The site on this DUF5780 domain-containing protein poses a problem of mixed chemistry. Methionine, leucine and isoleucine side chains lie among acidic and basic ones, across strands, loops and a helical stretch. A binder has to cover the greasy parts without burying charges that have no partner.

Target sequence: MYPDLLSAVAKNNSAKEIKRIMIGFVAWDEAGNPVKLKANFDIHKDYYFSAESDELSMKPGDEYGRKNGLPLDAKVKVASFKAIVEQYEDVDGKIWDNPELREFNKVYVGKKLSEIENVDKYIYE

Starting nanobody: EVQLQASGGGFVQPGGSLRLSCAASGYTEDILYMGWFRQAPGKEREFVSAINWDDPDDTYYADSVKGRFTISRDNSKNTVYLQMNSLRAEDTATYYCAPSFLLSGPYRERNYRYWGQGTQVTVSS

The predicted pose of the binder on its target:
Amino acid sequence: MYPDLLSAVAKNNSAKEIKRIMIGFVAWDEAGNPVKLKANFDIHKDYYFSAESDELSMKPGDEYGRKNGLPLDAKVKVASFKAIVEQYEDVDGKIWDNPELREFNKVYVGKKLSEIENVDKYIYE
Amino acid sequence: EVQLQASGGGFVQPGGSLRLSCAASGYTEDILYMGWFRQAPGKEREFVSAINWDDPDDTYYADSVKGRFTISRDNSKNTVYLQMNSLRAEDTATYYCAPSFLLSGPYRERNYRYWGQGTQVTVSS
């Protein structure tokens, strides 16, 4: 049985309310091969999808994303996935860019699970 | 904290060529894409081309310039080039370069920040 939604929970550990967050996803099938995620017109990576959520009211300590993520087409069969917060914007308009995103791209995007050390599993059943 | 200097603009006749340069200085370690955009008088700034900072073969072009413009990066320098061939009057614009710190949306102007000064390209008989 395969999931119909990829989602991840982000917690606001900052001192400011967050109004916009961008969360990226990579996924693998049962054989550990990377799965092509359907992208909108503005996304050009086959094996990576970024979801933007705005108009949020994430106060310090709040969580977001449990039921908000990437809906999957019934033909897309995901056995595992990984997510990363790409960027967030606080209520003052200040942007935080995740400095680990470049390494995430090199390690996970388009790679088989067998090529990756220390993968944290996020498996739907 | 990142500073960009675009150069190489000028006056050229239709069918001619120019090469633009974009030199990055300051903190460049988190850059994922470098993009070229252009703005003609009275028009909105539009996407021209982008290149992955770590993978010079990962390139993107607007349909209007595909086959005529080539983006490249010198691996030994923090400089990106835009070779513009077969120039047309409609290519007349101020050309800007900027970095992006996101993995997706290399076509999206809003993903780019730290806009530098542009360089003028004028194509006229």

Every structure and outcome here is computed, and no binding has been measured. Numbering runs sequentially along each chain rather than by an antibody scheme. Residues belong to the nanobody unless marked as the target's, and each trial modifies the working design, the best one so far.

## Trial 1

Do L102R and S104G disrupt association with the target? Yes, severe disruption is predicted. In CDR3, Leu102 rests against target Met22, Glu86 and Gln87, and Ser104 against target Tyr48. The variant has no reliable placement, possibly because arginine suits the leucine's niche poorly.

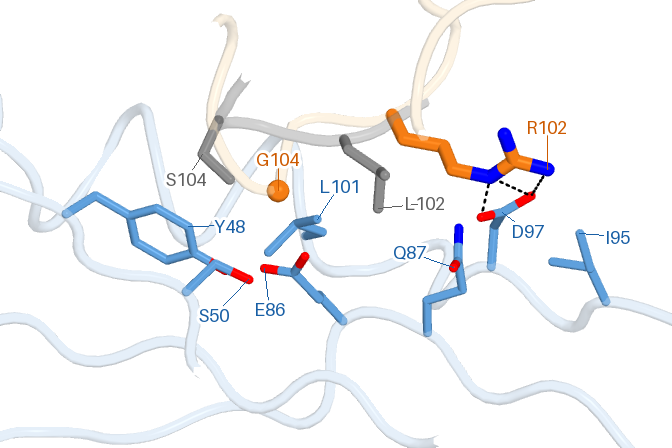
L102R and S104G, with old side chains gray and new ones orange, near target Tyr48, Glu86 and Gln87 in blue. These views use one predicted model apiece and draw its polar contacts as dashes; only those that persist from model to model count as bonds in the text.

## Trial 2

What do D30Y and F101K do to complex formation? It is predicted to be disfavoured. Asp30 in CDR1 touches target Pro99, and Phe101 in CDR3 lies against target Asp97. Lysine could in principle pair with that aspartate, but no dependable arrangement emerges.

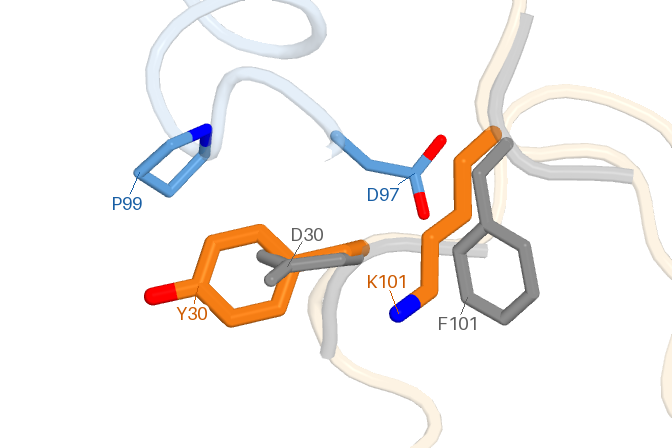
F101K and D30Y beside target Asp97 and Pro99.

## Trial 3

Would L102M and R113N be worth keeping? No, predicted binding declines sharply, and the binder's position becomes uncertain. Arg113 in CDR3 leans on target Ile95 and forms a salt bridge with target Asp97. Short, neutral asparagine cannot supply that bridge, though the more flexible Met102 may also contribute.

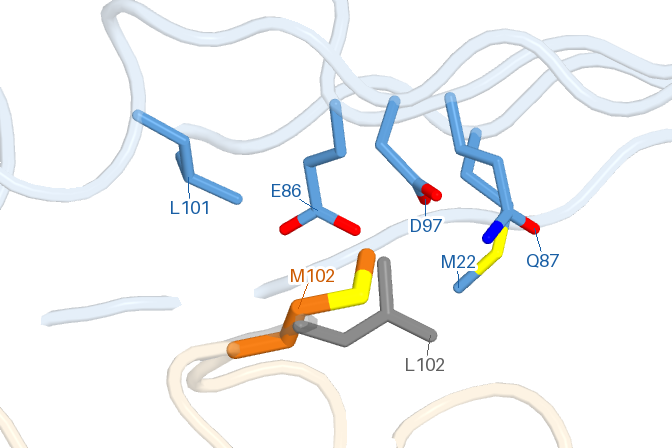
L102M near target Met22, Glu86 and Gln87.

## Trial 4

Do L103V and R113Y disrupt association? Yes, modelled association suffers greatly, leaving no trustworthy complex. Leu103 nestles among target Lys45, Tyr48, Leu101 and Asn105. Valine may be too short for that space, while tyrosine removes Arg113's charge.

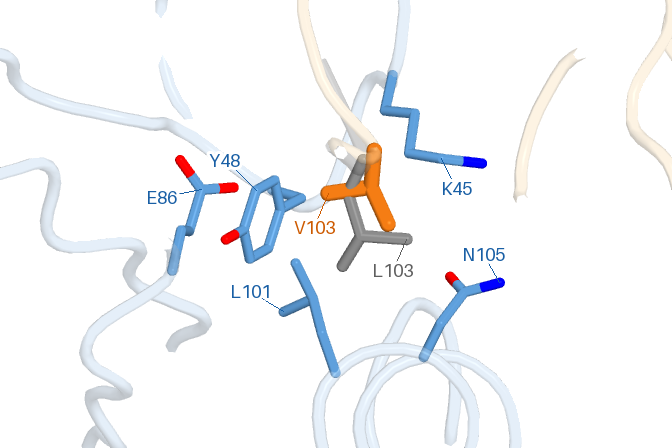
L103V laid onto the earlier design's pose, among target Lys45, Tyr48, Leu101 and Asn105.

## Trial 5

How do L102Y, L103V and Y107L affect complex formation? It is predicted to be strongly disfavoured. Both packed leucines change shape, and Tyr107 gives up the ring that meets target His44. With no credible placement, the individual effects remain unclear.

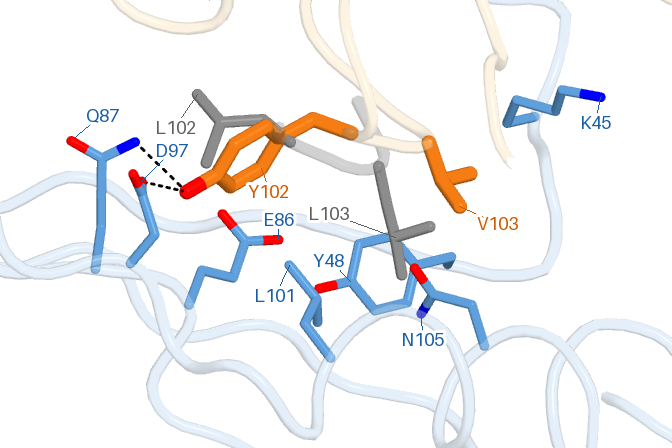
L103V and L102Y near target Tyr48, Glu86, Gln87 and Leu101.

## Trial 6

Are I31E and L32W worth adopting? Not especially; predicted binding barely changes, and neither is kept. Leu32 contacts target Leu101 and Arg102, whereas Trp32 spans target Arg102, Asn105 and Lys106, hydrogen bonding to the asparagine. Position 31 gains a backbone hydrogen bond to target Arg102. Losses elsewhere, including Phe101 against target Asp97, may offset these gains.

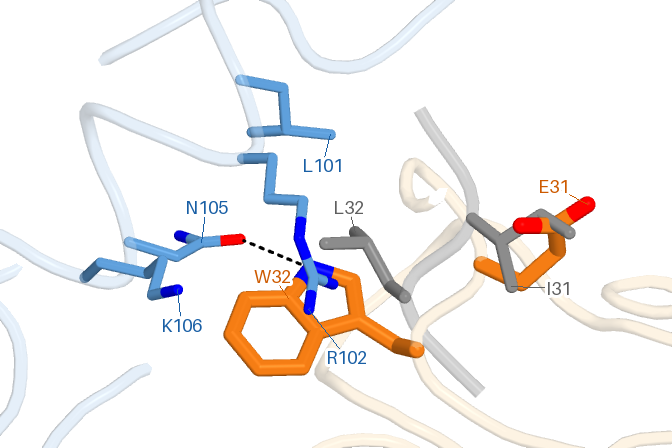
L32W and I31E beside target Leu101, Arg102, Asn105 and Lys106.

## Trial 7

Do T28D, L32T and Y107E disrupt association? Yes, it is predicted to weaken, with no clear binding geometry. Thr28 has no steady contact to lose, so likelier causes are the polar replacements for Leu32, on the target helix, and Tyr107, on target His44.

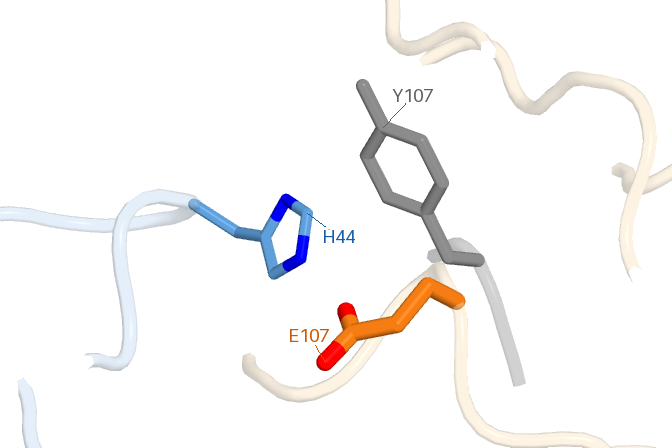
Y107E beside target His44.

## Trial 8

What follows for complex formation from E29D, F101I and P106D? It is predicted to be heavily disfavoured, and the binder cannot be placed reliably. Glu29 has a backbone hydrogen bond to target Arg102, and Pro106 grazes target Asp42. Asp106 might repel that acid, while branched Ile101 may substitute poorly for a flat ring.

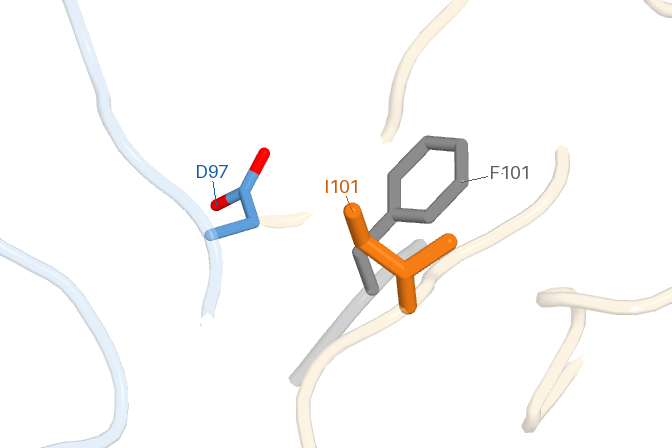
F101I beside target Asp97.

## Trial 9

Would D30N and L32F be worth keeping? Not particularly; computed binding is about the same, so the starting design stays. Phe32 preserves leucine's contacts with target Leu101 and Arg102, while Asn30 only brushes target Pro99. Position 32 appears to tolerate large hydrophobic residues.

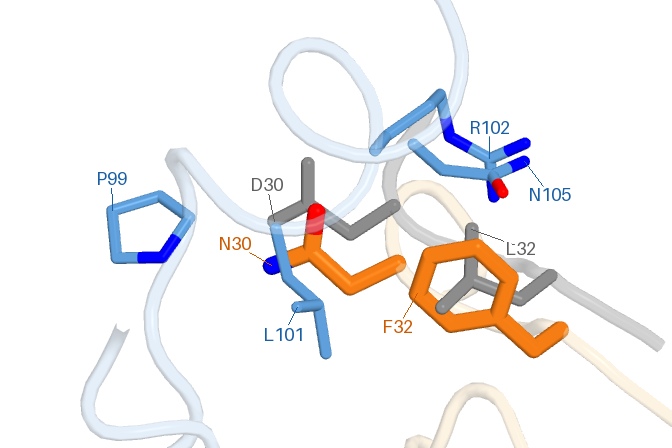
L32F and D30N near target Pro99, Leu101 and Arg102.

## Trial 10

Do F101I and P106Q disrupt association? Yes, predicted association falls steeply, without a convincing complex. Glutamine is neutral, so repulsion at 106 cannot explain this result. Suspicion shifts to losing Phe101's ring against target Asp97, although F101I is not tested alone.

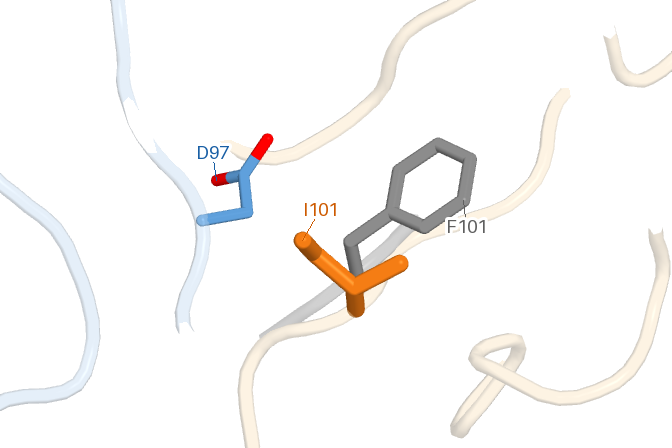
F101I next to target Asp97.

## Trial 11

How does complex formation respond to G105Y and P106I? It is predicted to be favoured, and both join the working design. Gly105 and Pro106 only skim target Asp42. Tyr105 now contacts target Met22, Asp42, Ile43 and Ser50, with hydrogen bonds to the backbones of that aspartate and serine. Ile106 meets target His44, and Arg108 pairs with target Glu52. The larger side chains plausibly fill unused space.

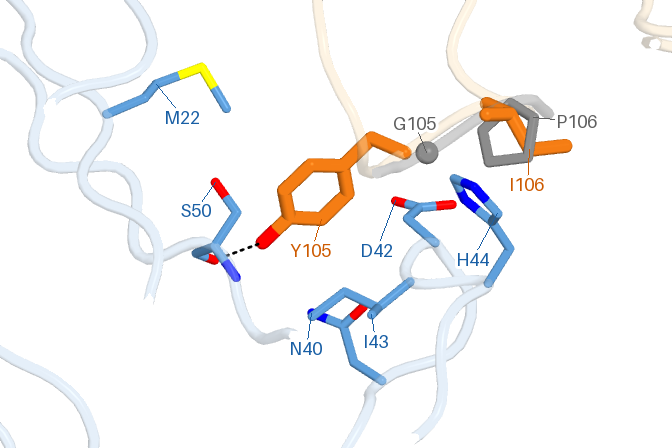
G105Y and P106I among target Met22, Asp42, Ile43, His44 and Ser50.

## Trial 12

Are N52Y and L102R worth adopting? No, predicted binding drops sharply. The binder takes a different pose, with Tyr52 of CDR2 against target Arg102. The binder's own Arg102 leaves the leucine's niche for target Ile95 and a salt bridge with target Asp97, apparently a poor exchange for the original packing.

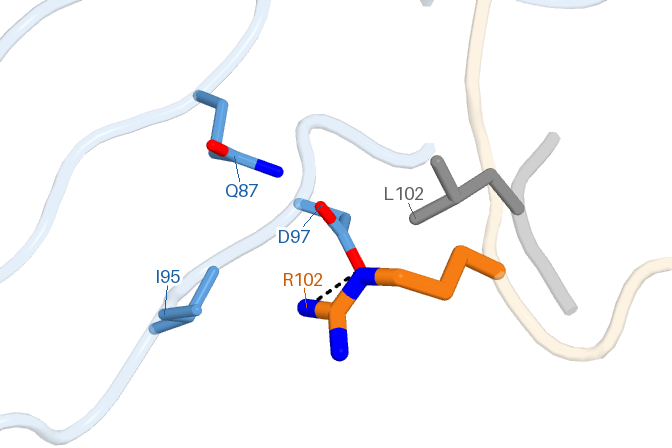
L102R near target Gln87, Ile95 and Asp97, with the old binder laid onto the new pose.

## Trial 13

Do N52Y, L102R and S104G disrupt association? Yes, modelled association is weaker. The pose again shifts, with binder Arg102 bridging to target Asp97 and Gly104 scarcely reaching target Leu101. Glycine's flexibility does not seem enough to make up for losing Leu102.

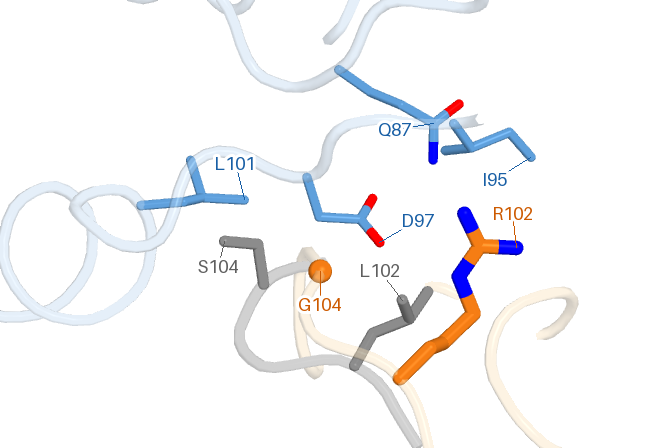
L102R and S104G near target Asp97 and Leu101, with the old binder laid onto the new pose.

## Trial 14

What do S104G and Y107D do to complex formation? They are predicted to leave it essentially unaffected, and the working design stands. Ser104 and Tyr107 now make only glancing contacts. Asp107 and framework residues Phe47 and Tyr60 settle against target Ile43 as Tyr105 leaves it, perhaps an even trade.

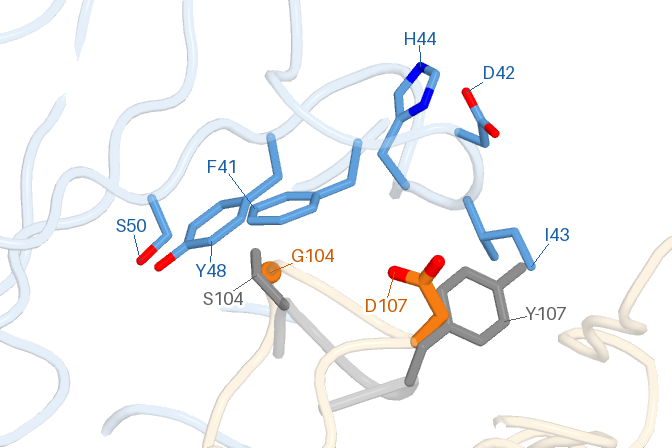
S104G and Y107D near target Asp42, Ile43, Tyr48 and Ser50.

## Trial 15

Would F101Y and R113L be worth keeping? No, expected binding declines greatly. Tyr101 still lies against target Asp97 and Leu113 against target Ile95, but the salt bridge from position 113 is gone. Since the packing survives, the lost charge is the likeliest cause.

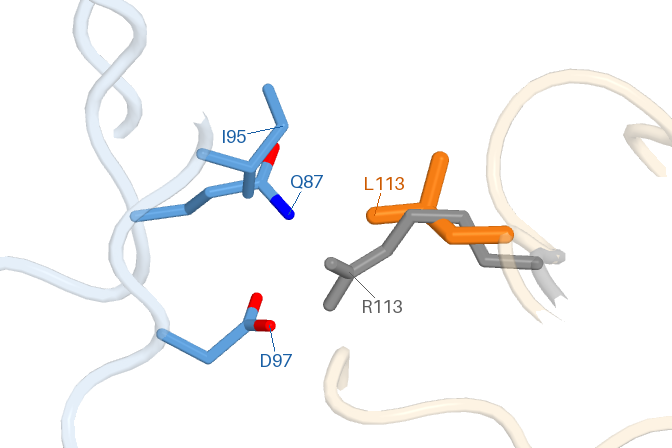
R113L beside target Gln87, Ile95 and Asp97.

## Trial 16

Do N52Y, S104G and Y107D disrupt association? No, it is predicted to be promoted, and all three are carried forward. Asn52 hardly reaches target Asn105, while the longer Tyr52 hydrogen bonds to it. Asp107 contacts target Ile43, despite the like charge of target Asp42 nearby. Only N52Y separates this variant from trial 14, so it earns the credit in this setting, which also implicates L102R in trials 12 and 13.

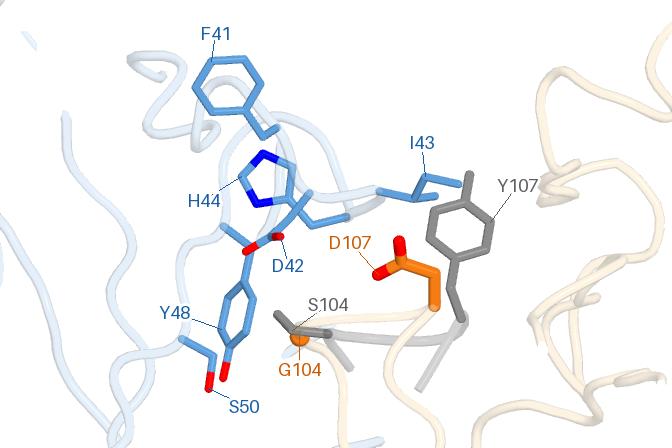
S104G and Y107D beside target Asp42, Ile43, His44 and Tyr48.

## Trial 17

How do D58E and N111S affect complex formation? It is predicted to be favoured, and both are kept. Glu58 in CDR2 retains aspartate's salt bridge with target Lys45, and position 111 has no steady contact either way. Gly104 gains a backbone hydrogen bond to target Glu86, and Tyr105 reaches target Ala51 and the backbone of target Glu52. CDR3 may settle better, but the substituted residues' own contacts do not explain the gain.

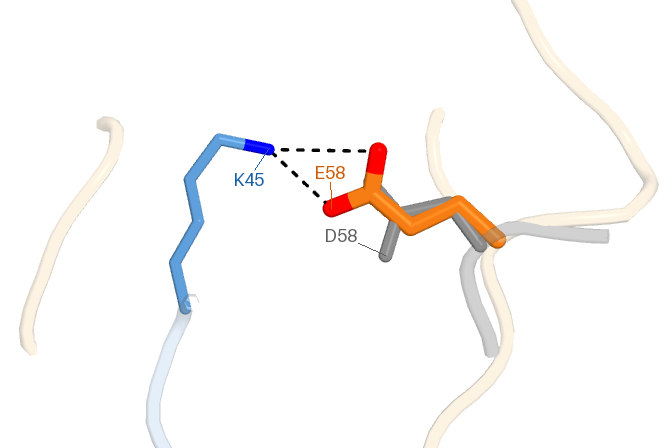
D58E beside target Lys45.

## Trial 18

Are D54T and R113Y worth adopting? No, predicted binding is far poorer, with no reliable placement. Neutral replacements cannot maintain the salt bridges from binder Asp54 to target Arg102 and from Arg113 to target Asp97. Either loss could matter.

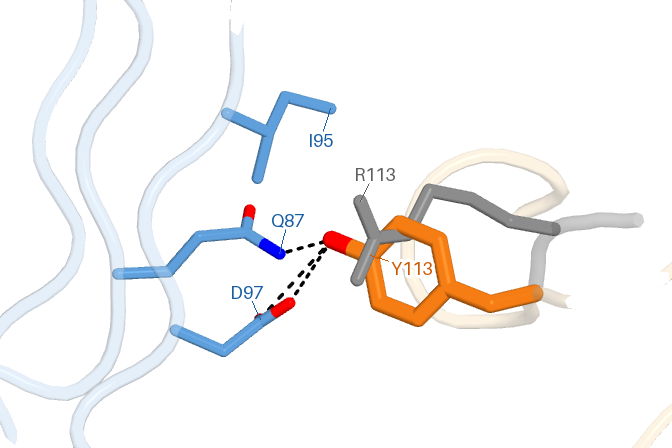
R113Y near target Gln87, Ile95 and Asp97.

## What does this target want from a binder?

The best design comes from trial 17 and carries N52Y, D58E, S104G, G105Y, P106I, Y107D and N111S. It is predicted to bind far better than the start, with a confidently modelled interface.

Final sequence: EVQLQASGGGFVQPGGSLRLSCAASGYTEDILYMGWFRQAPGKEREFVSAIYWDDPDETYYADSVKGRFTISRDNSKNTVYLQMNSLRAEDTATYYCAPSFLLGYIDRERSYRYWGQGTQVTVSS

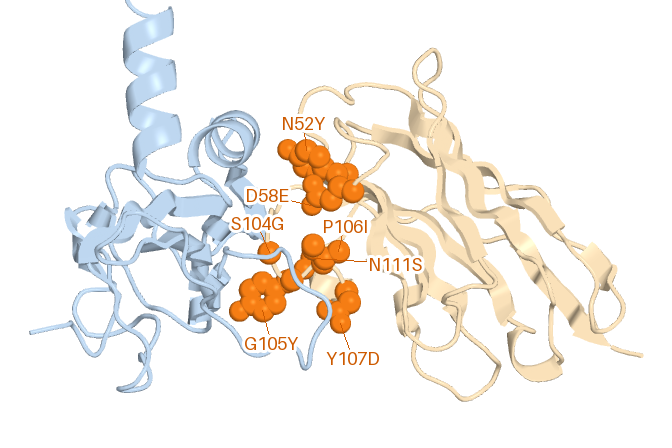
The final complex, with the target pale blue, the binder pale orange and the side chains that differ from the start as orange spheres.

The predictions favor a CDR3 that keeps Phe101, Leu102 and Leu103 for packing and Arg113 opposite target Asp97. They reward tyrosine at 105 together with isoleucine at 106, and a tyrosine at 52 that reaches target Asn105. Around this core, binder Asp54 and Glu58 complement target Arg102 and Lys45, while Arg108 and Arg110 face target Glu52. Position 32 accepts leucine or an aromatic ring.

The changes to avoid are arginine at 102, a neutral residue at 113, and isoleucine at 101 or valine at 103. Each recurs in variants predicted to bind worse, though always alongside other substitutions.